Mutations in a nanobody against katanin p80 subunit B1-like

The target is katanin p80 WD40 repeat-containing subunit B1-like, from Eumetazoa.

Target sequence, possibly a single domain: MSNPKRSWKLQEFVAHSANVTCLAMGPASGRVMVTGGEDKKVNMWAVGKPNVILSLSGHTSTVECVQFNNSEELVCAGSQSGSLKIWDLEAAKIVRTLTGHKANIKCLDFHPYGEFVASGSLDTTVRLWDVRRKGCIVSYKVN

Starting nanobody, numbered sequentially rather than by an antibody scheme: DVQLQASGGGSVQAGGSLRLSCVASQNILSSFAVGWYRQVPGSQRERVALITRFYTIPAGSVEGRFTISRDNAKNSIYLQMNNLKPEDSAVYYCRAKLSNIYWGQGTQVTVSS

Computed backbone of the complex, before any changes:
Amino acid sequence: MSNPKRSWKLQEFVAHSANVTCLAMGPASGRVMVTGGEDKKVNMWAVGKPNVILSLSGHTSTVECVQFNNSEELVCAGSQSGSLKIWDLEAAKIVRTLTGHKANIKCLDFHPYGEFVASGSLDTTVRLWDVRRKGCIVSYKVN
Amino acid sequence: DVQLQASGGGSVQAGGSLRLSCVASQNILSSFAVGWYRQVPGSQRERVALITRFYTIPAGSVEGRFTISRDNAKNSIYLQMNNLKPEDSAVYYCRAKLSNIYWGQGTQVTVSS
């Protein structure tokens, strides 16, 4: 029987006023994280601190997934309606709204070198988006 | 257009303190995201501390030892660095961001054991 404790609870706190649906850790420092919820908010936290440091409102449906870019300056959040929004965290502003998916955004990721986002949806497609421009670069059907 | 002048670097023994200053050519404190970054040769710049209109982020790798502050009257931001360690040796840059990103020229910090 192997049960050395490999983990322990450091902290627990209420992150959203409704169900928490997604989170991501900052890939550069690991000292920030973002959460998304059914309250349509994206909340930013300093890791280890229980108080929200930035609350982003602007989504009109449940936030389903979130991810930082590599520099931790941008967050992309995908919603139940199929839209994605890219937030400039330092300005606390939406810099892009990416539309085209016809159903829930279930996953997304930033390109490590460029200003591109990939997103996957219940509409059976994966899309690639250029953050610097409006609109989708490529759409892939997955059957 | 914003110009940033960083100063206050130098050599110090481990356990020592330094205070970095960054003076801007125009008022940066009410609108800009301002911060300090550091870079060791061959590595990417690492964010050390950030102040925005909305929040402040201290760097986790320097938890509790570094404090960012700003002074509106002097159009300046500061980084107070305490209990310095050899791994804190780097070139330190101040940065201001609004629509554009502006960098200071950097100031060398060298911590000896």
């Amino acid at each position: 029987m192997s049960n050395p404790k490999r983990s322990w609870k450091l902290q627990e706190f209420v992150a959203h006023s409704a169900n928490v649906t997604c989170l991501a850790m900052g890939p550069a420092s690991g000292r920030v994280m973002v959460t998304g919820g059914e309250d349509k908010k994206v909340n930013m936290w300093a890791v280890g601190k229980p108080n929200v440091i930035l609350s982003l409102s602007g989504h009109t449906s449940t936030v389903e997934c979130v991810q930082f870019n590599n520099s931790e300056e941008l967050v992309c959040a995908g919603s139940q309606s199929g839209s994605l929004k890219i937030w400039d965290l330092e300005a606390a502003k939406i810099v892009r709204t990416l539309t085209g998916h016809k159903a829930n955004i279930k996953c997304l990721d930033f390109h490590p070198y460029g200003e591109f986002v990939a997103s996957g949806s219940l509409d059976t497609t994966v899309r690639l988006w250029d953050v610097r421009r409006k609109g989708c670069i490529v759409s892939y059907k997955v059957n | 257009d914003v110009q940033l002048q960083a100063s206050g670097g130098g050599s110090v023994q481990a356990g020592g303190s330094l205070r970095l200053s960054c003076v801007a050519s125009q008022n940066i404190l009410s609108s800009f995201a301002v911060g300090w970054y550091r870079q060791v040769p061959g590595s990417q710049r690492e964010r050390v501390a950030l102040i925005t209109r909305f929040y402040t982020i201290p760097a986790g790798s320097v938890e509790g030892r570094f404090t960012i502050s700003r002074d509106n009257a002097k159009n300046s931001i500061y980084l107070q660095m305490n209990n310095l360690k050899p791994e804190d040796s780097a070139v330190y840059y101040c940065r201001a961001k609004l629509s554009n990103i502006y960098w200071g020229q950097g100031t060398q910090v060298t911590v000896s054991s």

All structures and binding outcomes here are predictions, with no experimental measurement behind them.

Trial 1 makes Y55W+R95P in the starting design, which is the first reference. Predicted affinity declines sharply. In the reference, binder Tyr55 in CDR2 lies against target Met44, Ile53, Leu54 and Leu89 and hydrogen bonds to the Leu89 backbone, while binder Arg95 in CDR3 forms salt bridges with target Glu73 and Glu90. The variant has no reliable pose. The bulkier ring, the lost charge or proline's backbone constraint could each be responsible.

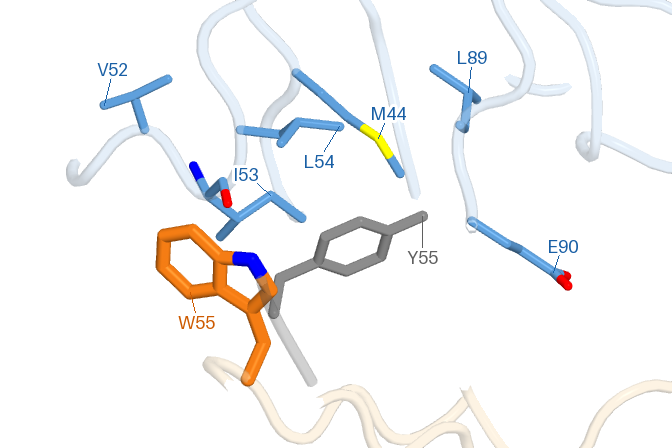
Y55W laid onto the reference pose, with the old side chain gray, the new one orange and target residues, including Met44, Ile53, Leu54 and Leu89, blue. In every panel, a dashed line is a polar contact in that particular model; the text goes by what most predictions agree on, which may be fewer bonds.

In trial 2, Y55R leaves the nanobody a far weaker predicted binder, with no dependable placement on the target. Arginine probably fares poorly because it replaces an aromatic ring with a flexible, charged chain at the target's hydrophobic patch.

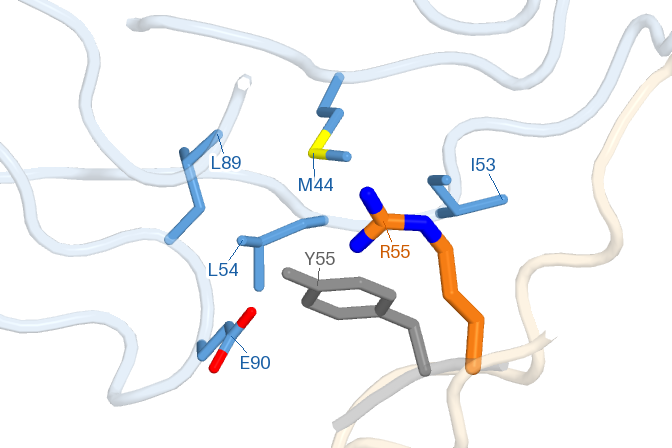
Y55R laid onto the reference pose beside target Met44, Ile53, Leu54 and Leu89.

Once L50D is introduced in trial 3, the modelled interaction weakens greatly. Binder Leu50 in CDR2 rests against target Glu90. The variant's pose is uncertain, but aspartate would remove nonpolar surface and put a negative charge beside that glutamate.

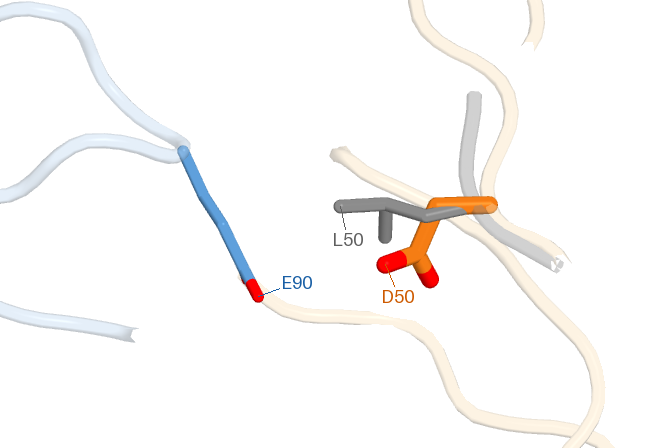
L50D laid onto the reference pose beside target Glu90.

Trial 4 tests L50R, and predicted affinity declines from the reference. Again no trustworthy pose emerges. The loss is smaller than with aspartate, as the charge of target Glu90 might suggest, but leucine outperforms both, so its nonpolar packing seems to matter more than a complementary charge.

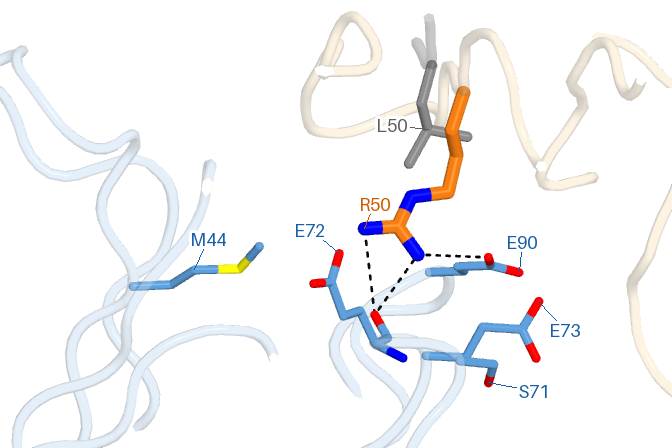
L50R with target Glu72, Glu73 and Glu90.

In trial 5, Y55Q makes the nanobody a much weaker predicted binder, whose position cannot be settled. Glutamine is neutral and can hydrogen bond, so those properties alone apparently cannot replace the fit of tyrosine against the target's hydrophobic side chains.

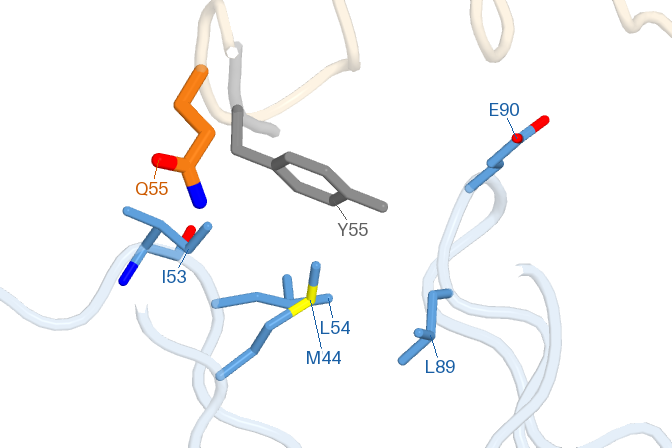
Y55Q laid onto the reference pose beside target Met44, Ile53, Leu54 and Leu89.

With S31A+L98F in trial 6, the modelled interaction strengthens, and this variant becomes the reference. Neither position, in CDR1 and CDR3 respectively, holds a steady target contact before or after. Elsewhere, binder Phe32 gains packing against target Ala91 and Lys93, and binder Lys97 against target Glu90, while binder Ile57 slips from target Val32. The benefit may come from a small adjustment of the loops, and cannot be assigned to either mutation.

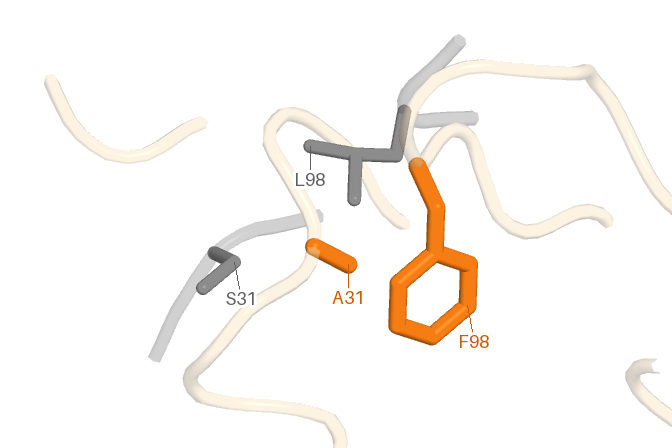
S31A+L98F, with no target residue close enough to be drawn.

Trial 7 tests R95G, and predicted affinity falls far below the reference. Glycine cannot make the arginine's salt bridges to target Glu73 and Glu90, and no reliable pose remains. This single mutation suggests that Arg95 matters in its own right.

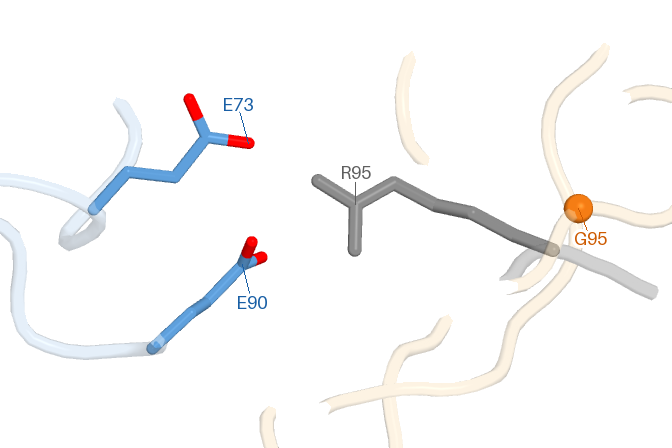
R95G with target Glu73 and Glu90.

In trial 8, F32D yields a stronger predicted binder and is carried forward. Binder Phe32 in CDR1 leans on target Ala91 and Lys93, whereas Asp32 keeps only the Ala91 contact, so the contacts do not explain the gain. A negative charge may suit the neighborhood of Lys93, although no salt bridge appears.

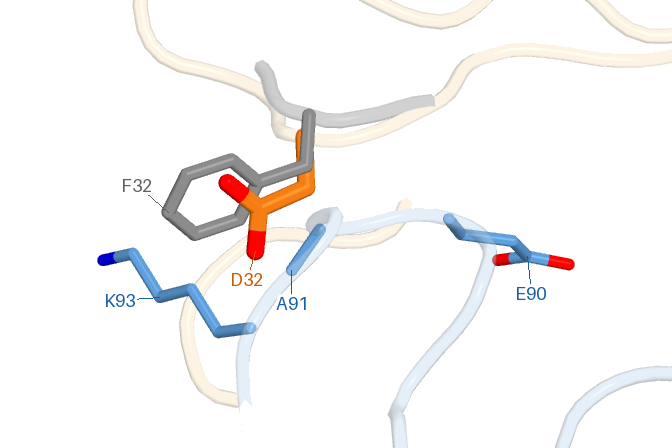
F32D with target Glu90, Ala91 and Lys93.

Once A33G is introduced in trial 9, the modelled interaction persists at about the same strength, and the reference keeps Ala33. That alanine sits against target Glu90, which glycine only grazes. Binder Asp32 picks up contact with Glu90, perhaps compensating for the missing methyl group.

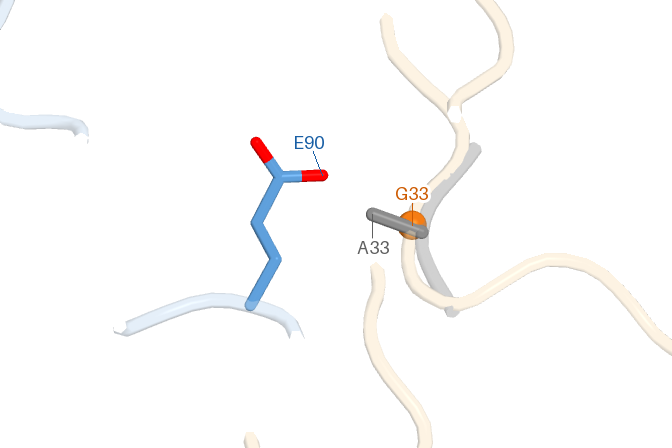
A33G with target Glu90.

Trial 10 tests I57L, and predicted affinity improves, making this the new reference. Binder Ile57 in CDR2 only brushes target Val32 and Ile53, while Leu57 settles against Val32. Leucine has the same size and hydrophobic character but branches farther from the backbone, which plausibly gives a closer fit to the valine.

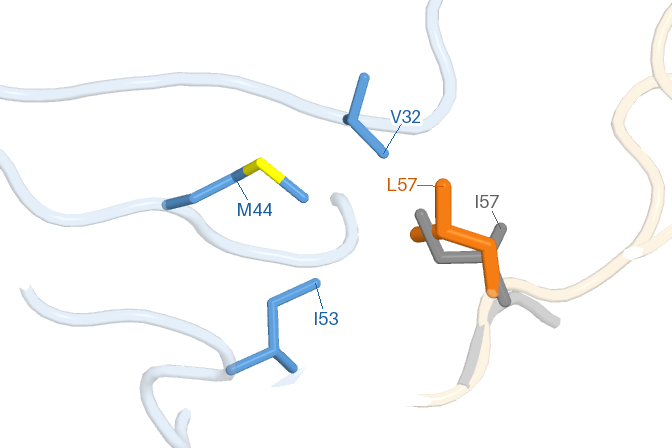
I57L with target Val32, Met44 and Ile53.

In trial 11, R95N leaves a far weaker predicted binder. Asparagine makes no lasting target contact, so the position's salt bridges to target Glu73 and Glu90 disappear, and binder Lys97 also loses its packing against Glu90. Binder Arg47, in the framework, gains a salt bridge to Glu90 without rescuing the design. Together with the glycine result, this points to a need for both reach and positive charge at position 95.

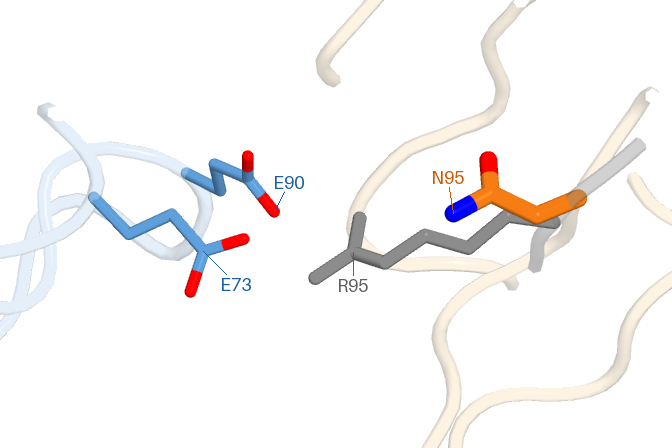
R95N with target Glu73 and Glu90.

When A33R is introduced in trial 12, the modelled interaction weakens greatly. Where Ala33 simply rests on target Glu90, Arg33 keeps that packing and adds salt bridges to target Glu73, Asp88 and Glu90, but in a different pose. In the reference those acids already pair with binder Arg95 and Lys97, so a large cation here may disrupt a better arrangement. New salt bridges at one residue need not improve the interface as a whole.

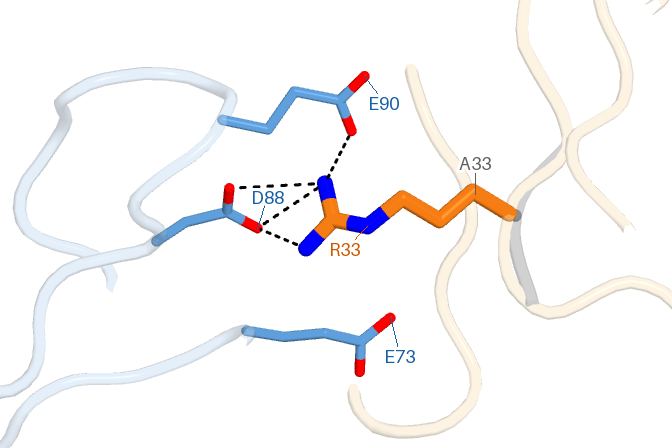
A33R with target Glu73, Asp88 and Glu90, the previous binder laid onto the new pose.

Trial 13 tests F54Y+F98L, and predicted affinity shows no real departure from the reference, so neither mutation is kept. Binder residue 54 in CDR2 lies against target Leu54 and Ala92 with either ring, and residue 98 has no steady target contact in either form. Both mutations may be neutral, though this trial alone cannot exclude effects that cancel.

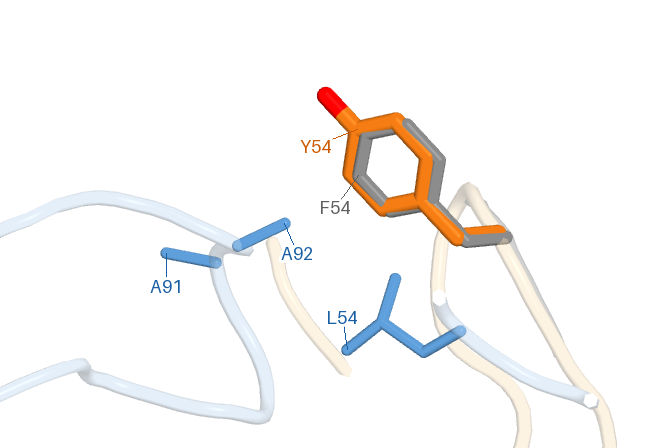
F54Y with target Leu54, Ala91 and Ala92.

In trial 14, D32G makes the nanobody a weaker predicted binder. Glycine gives up the aspartate's contact with target Ala91 and only skims target Glu90. Binder Phe54 gains contact with Ala91, but binder Lys97 loses its packing on Glu90. The lost side chain, its charge or a more flexible CDR1 could account for the decline.

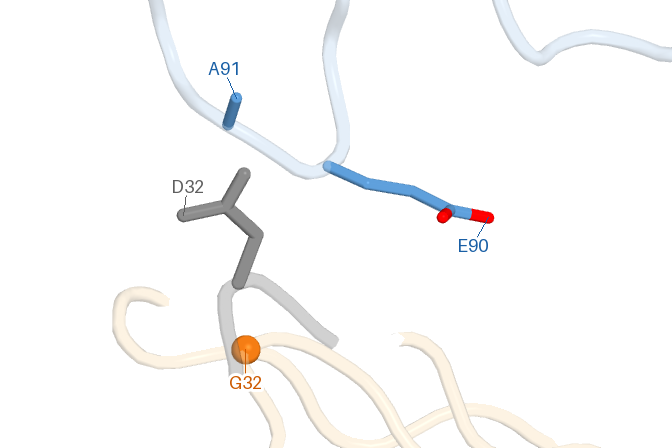
D32G with target Glu90 and Ala91.

Once Y55F+K97M is introduced in trial 15, the modelled interaction weakens severely, and the pose becomes uncertain. Phenylalanine keeps the ring of Tyr55 but lacks the hydroxyl, the likely partner of the target Leu89 backbone. Methionine is similar in length to Lys97 but cannot form its salt bridges with target Asp88 and Glu90. Either loss could matter, and the pair does not separate them.

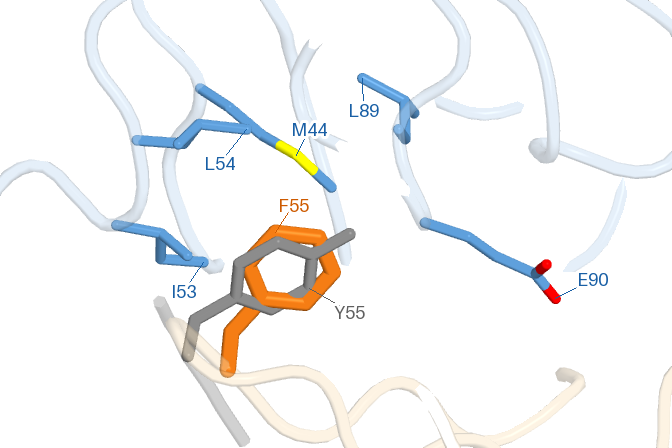
Y55F with target Met44, Ile53, Leu54 and Leu89.

Trial 16 tests L57Y, and predicted affinity declines from the reference. Tyrosine keeps the contact with target Val32 and adds hydrogen bonds to target Ser29 and Glu72, while binder Pro58 comes against target Val32 and Ala46. However, binder Lys97 loses its salt bridge to target Glu90. The larger ring may shift the binder enough to trade a valuable central interaction for less useful peripheral ones.

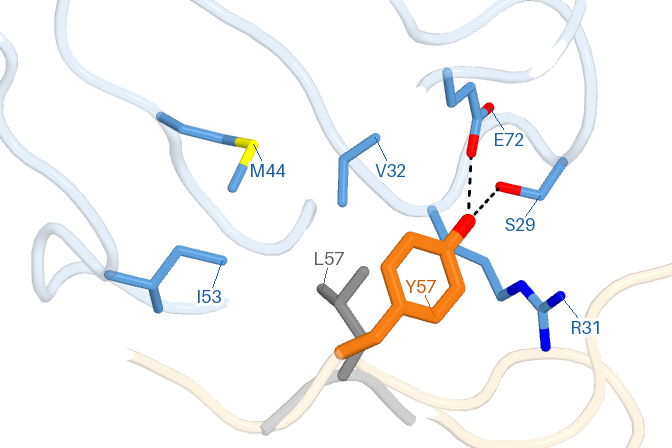
L57Y with target Ser29, Val32 and Glu72.

In trial 17, F54Y alone leaves an about equally good predicted binder, and the reference stands. Packing against target Leu54 and Ala92 is unchanged, so the hydroxyl seems tolerated without adding anything. Read alongside trial 13, this suggests that leucine and phenylalanine are also interchangeable at binder position 98 in this background.

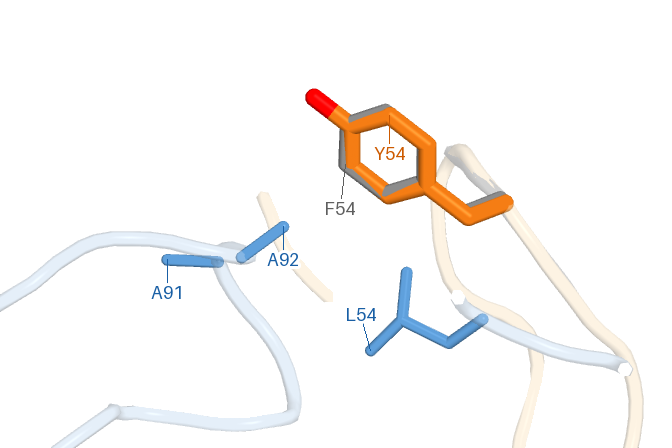
F54Y with target Leu54, Ala91 and Ala92.

With T52I in trial 18, the modelled interaction weakens greatly. Binder Thr52 in CDR2 sits against target Glu90, and the variant cannot be placed with confidence. Isoleucine swaps the hydroxyl for a larger nonpolar group, which may crowd the glutamate or deprive it of a polar neighbor.

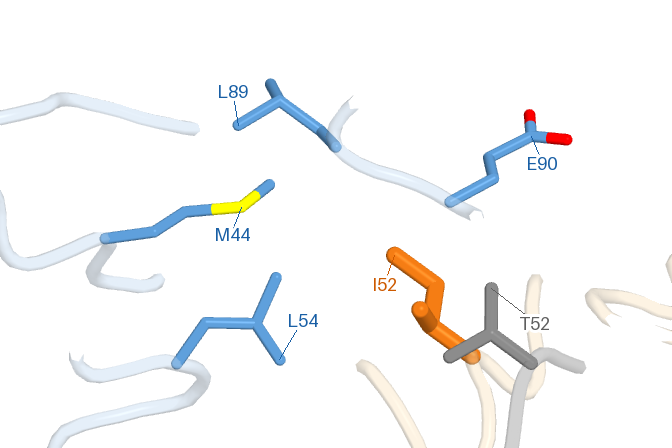
T52I with target Met44, Leu54, Leu89 and Glu90.

The best design overall is the reference from trial 10, carrying S31A+F32D+I57L+L98F. It is predicted to bind far better than the starting nanobody, and its interface is modelled with confidence.

Final sequence: DVQLQASGGGSVQAGGSLRLSCVASQNILSADAVGWYRQVPGSQRERVALITRFYTLPAGSVEGRFTISRDNAKNSIYLQMNNLKPEDSAVYYCRAKFSNIYWGQGTQVTVSS

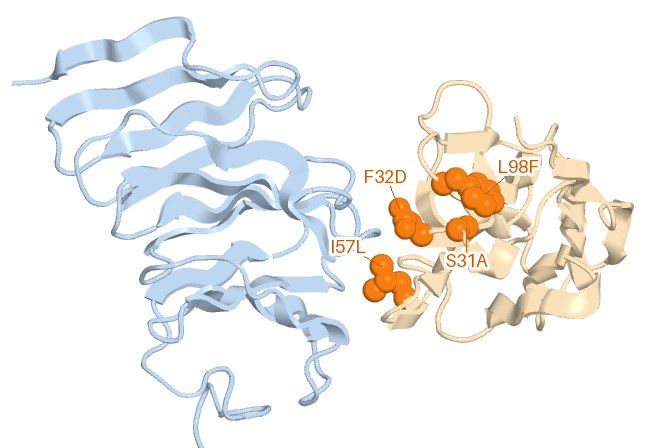
The whole final complex, with the target pale blue, the binder pale orange and the side chains that differ from the start as orange spheres.

The predictions favor a binder that serves both an acidic cluster and a hydrophobic patch on this target. The acids call for long, positive side chains: binder Arg95 pairs with target Glu73 and Glu90, binder Lys97 with target Asp88 and Glu90, and binder Arg47 with target Glu72. The evidence is firmest for Arg95, since Lys97 is changed only in a pair and Arg47 is untested. Around target Glu90, the favored binder residues are uncharged: leucine at 50, threonine at 52, and alanine or glycine at 33.

On the hydrophobic side, the predictions favor binder Tyr55 against target Met44, Ile53, Leu54 and Leu89, phenylalanine or tyrosine at 54 against target Leu54 and Ala92, and leucine at 57 against target Val32. Beside target Ala91, aspartate is the best residue tried at binder position 32. Binder Arg53 remains close to the like charge of target Lys93, with unknown effect. The binder changes that the predictions argue against are replacing Tyr55 or Arg95, putting a charge at 50, adding bulk at 33, 52 or 57, and trimming 32 to glycine.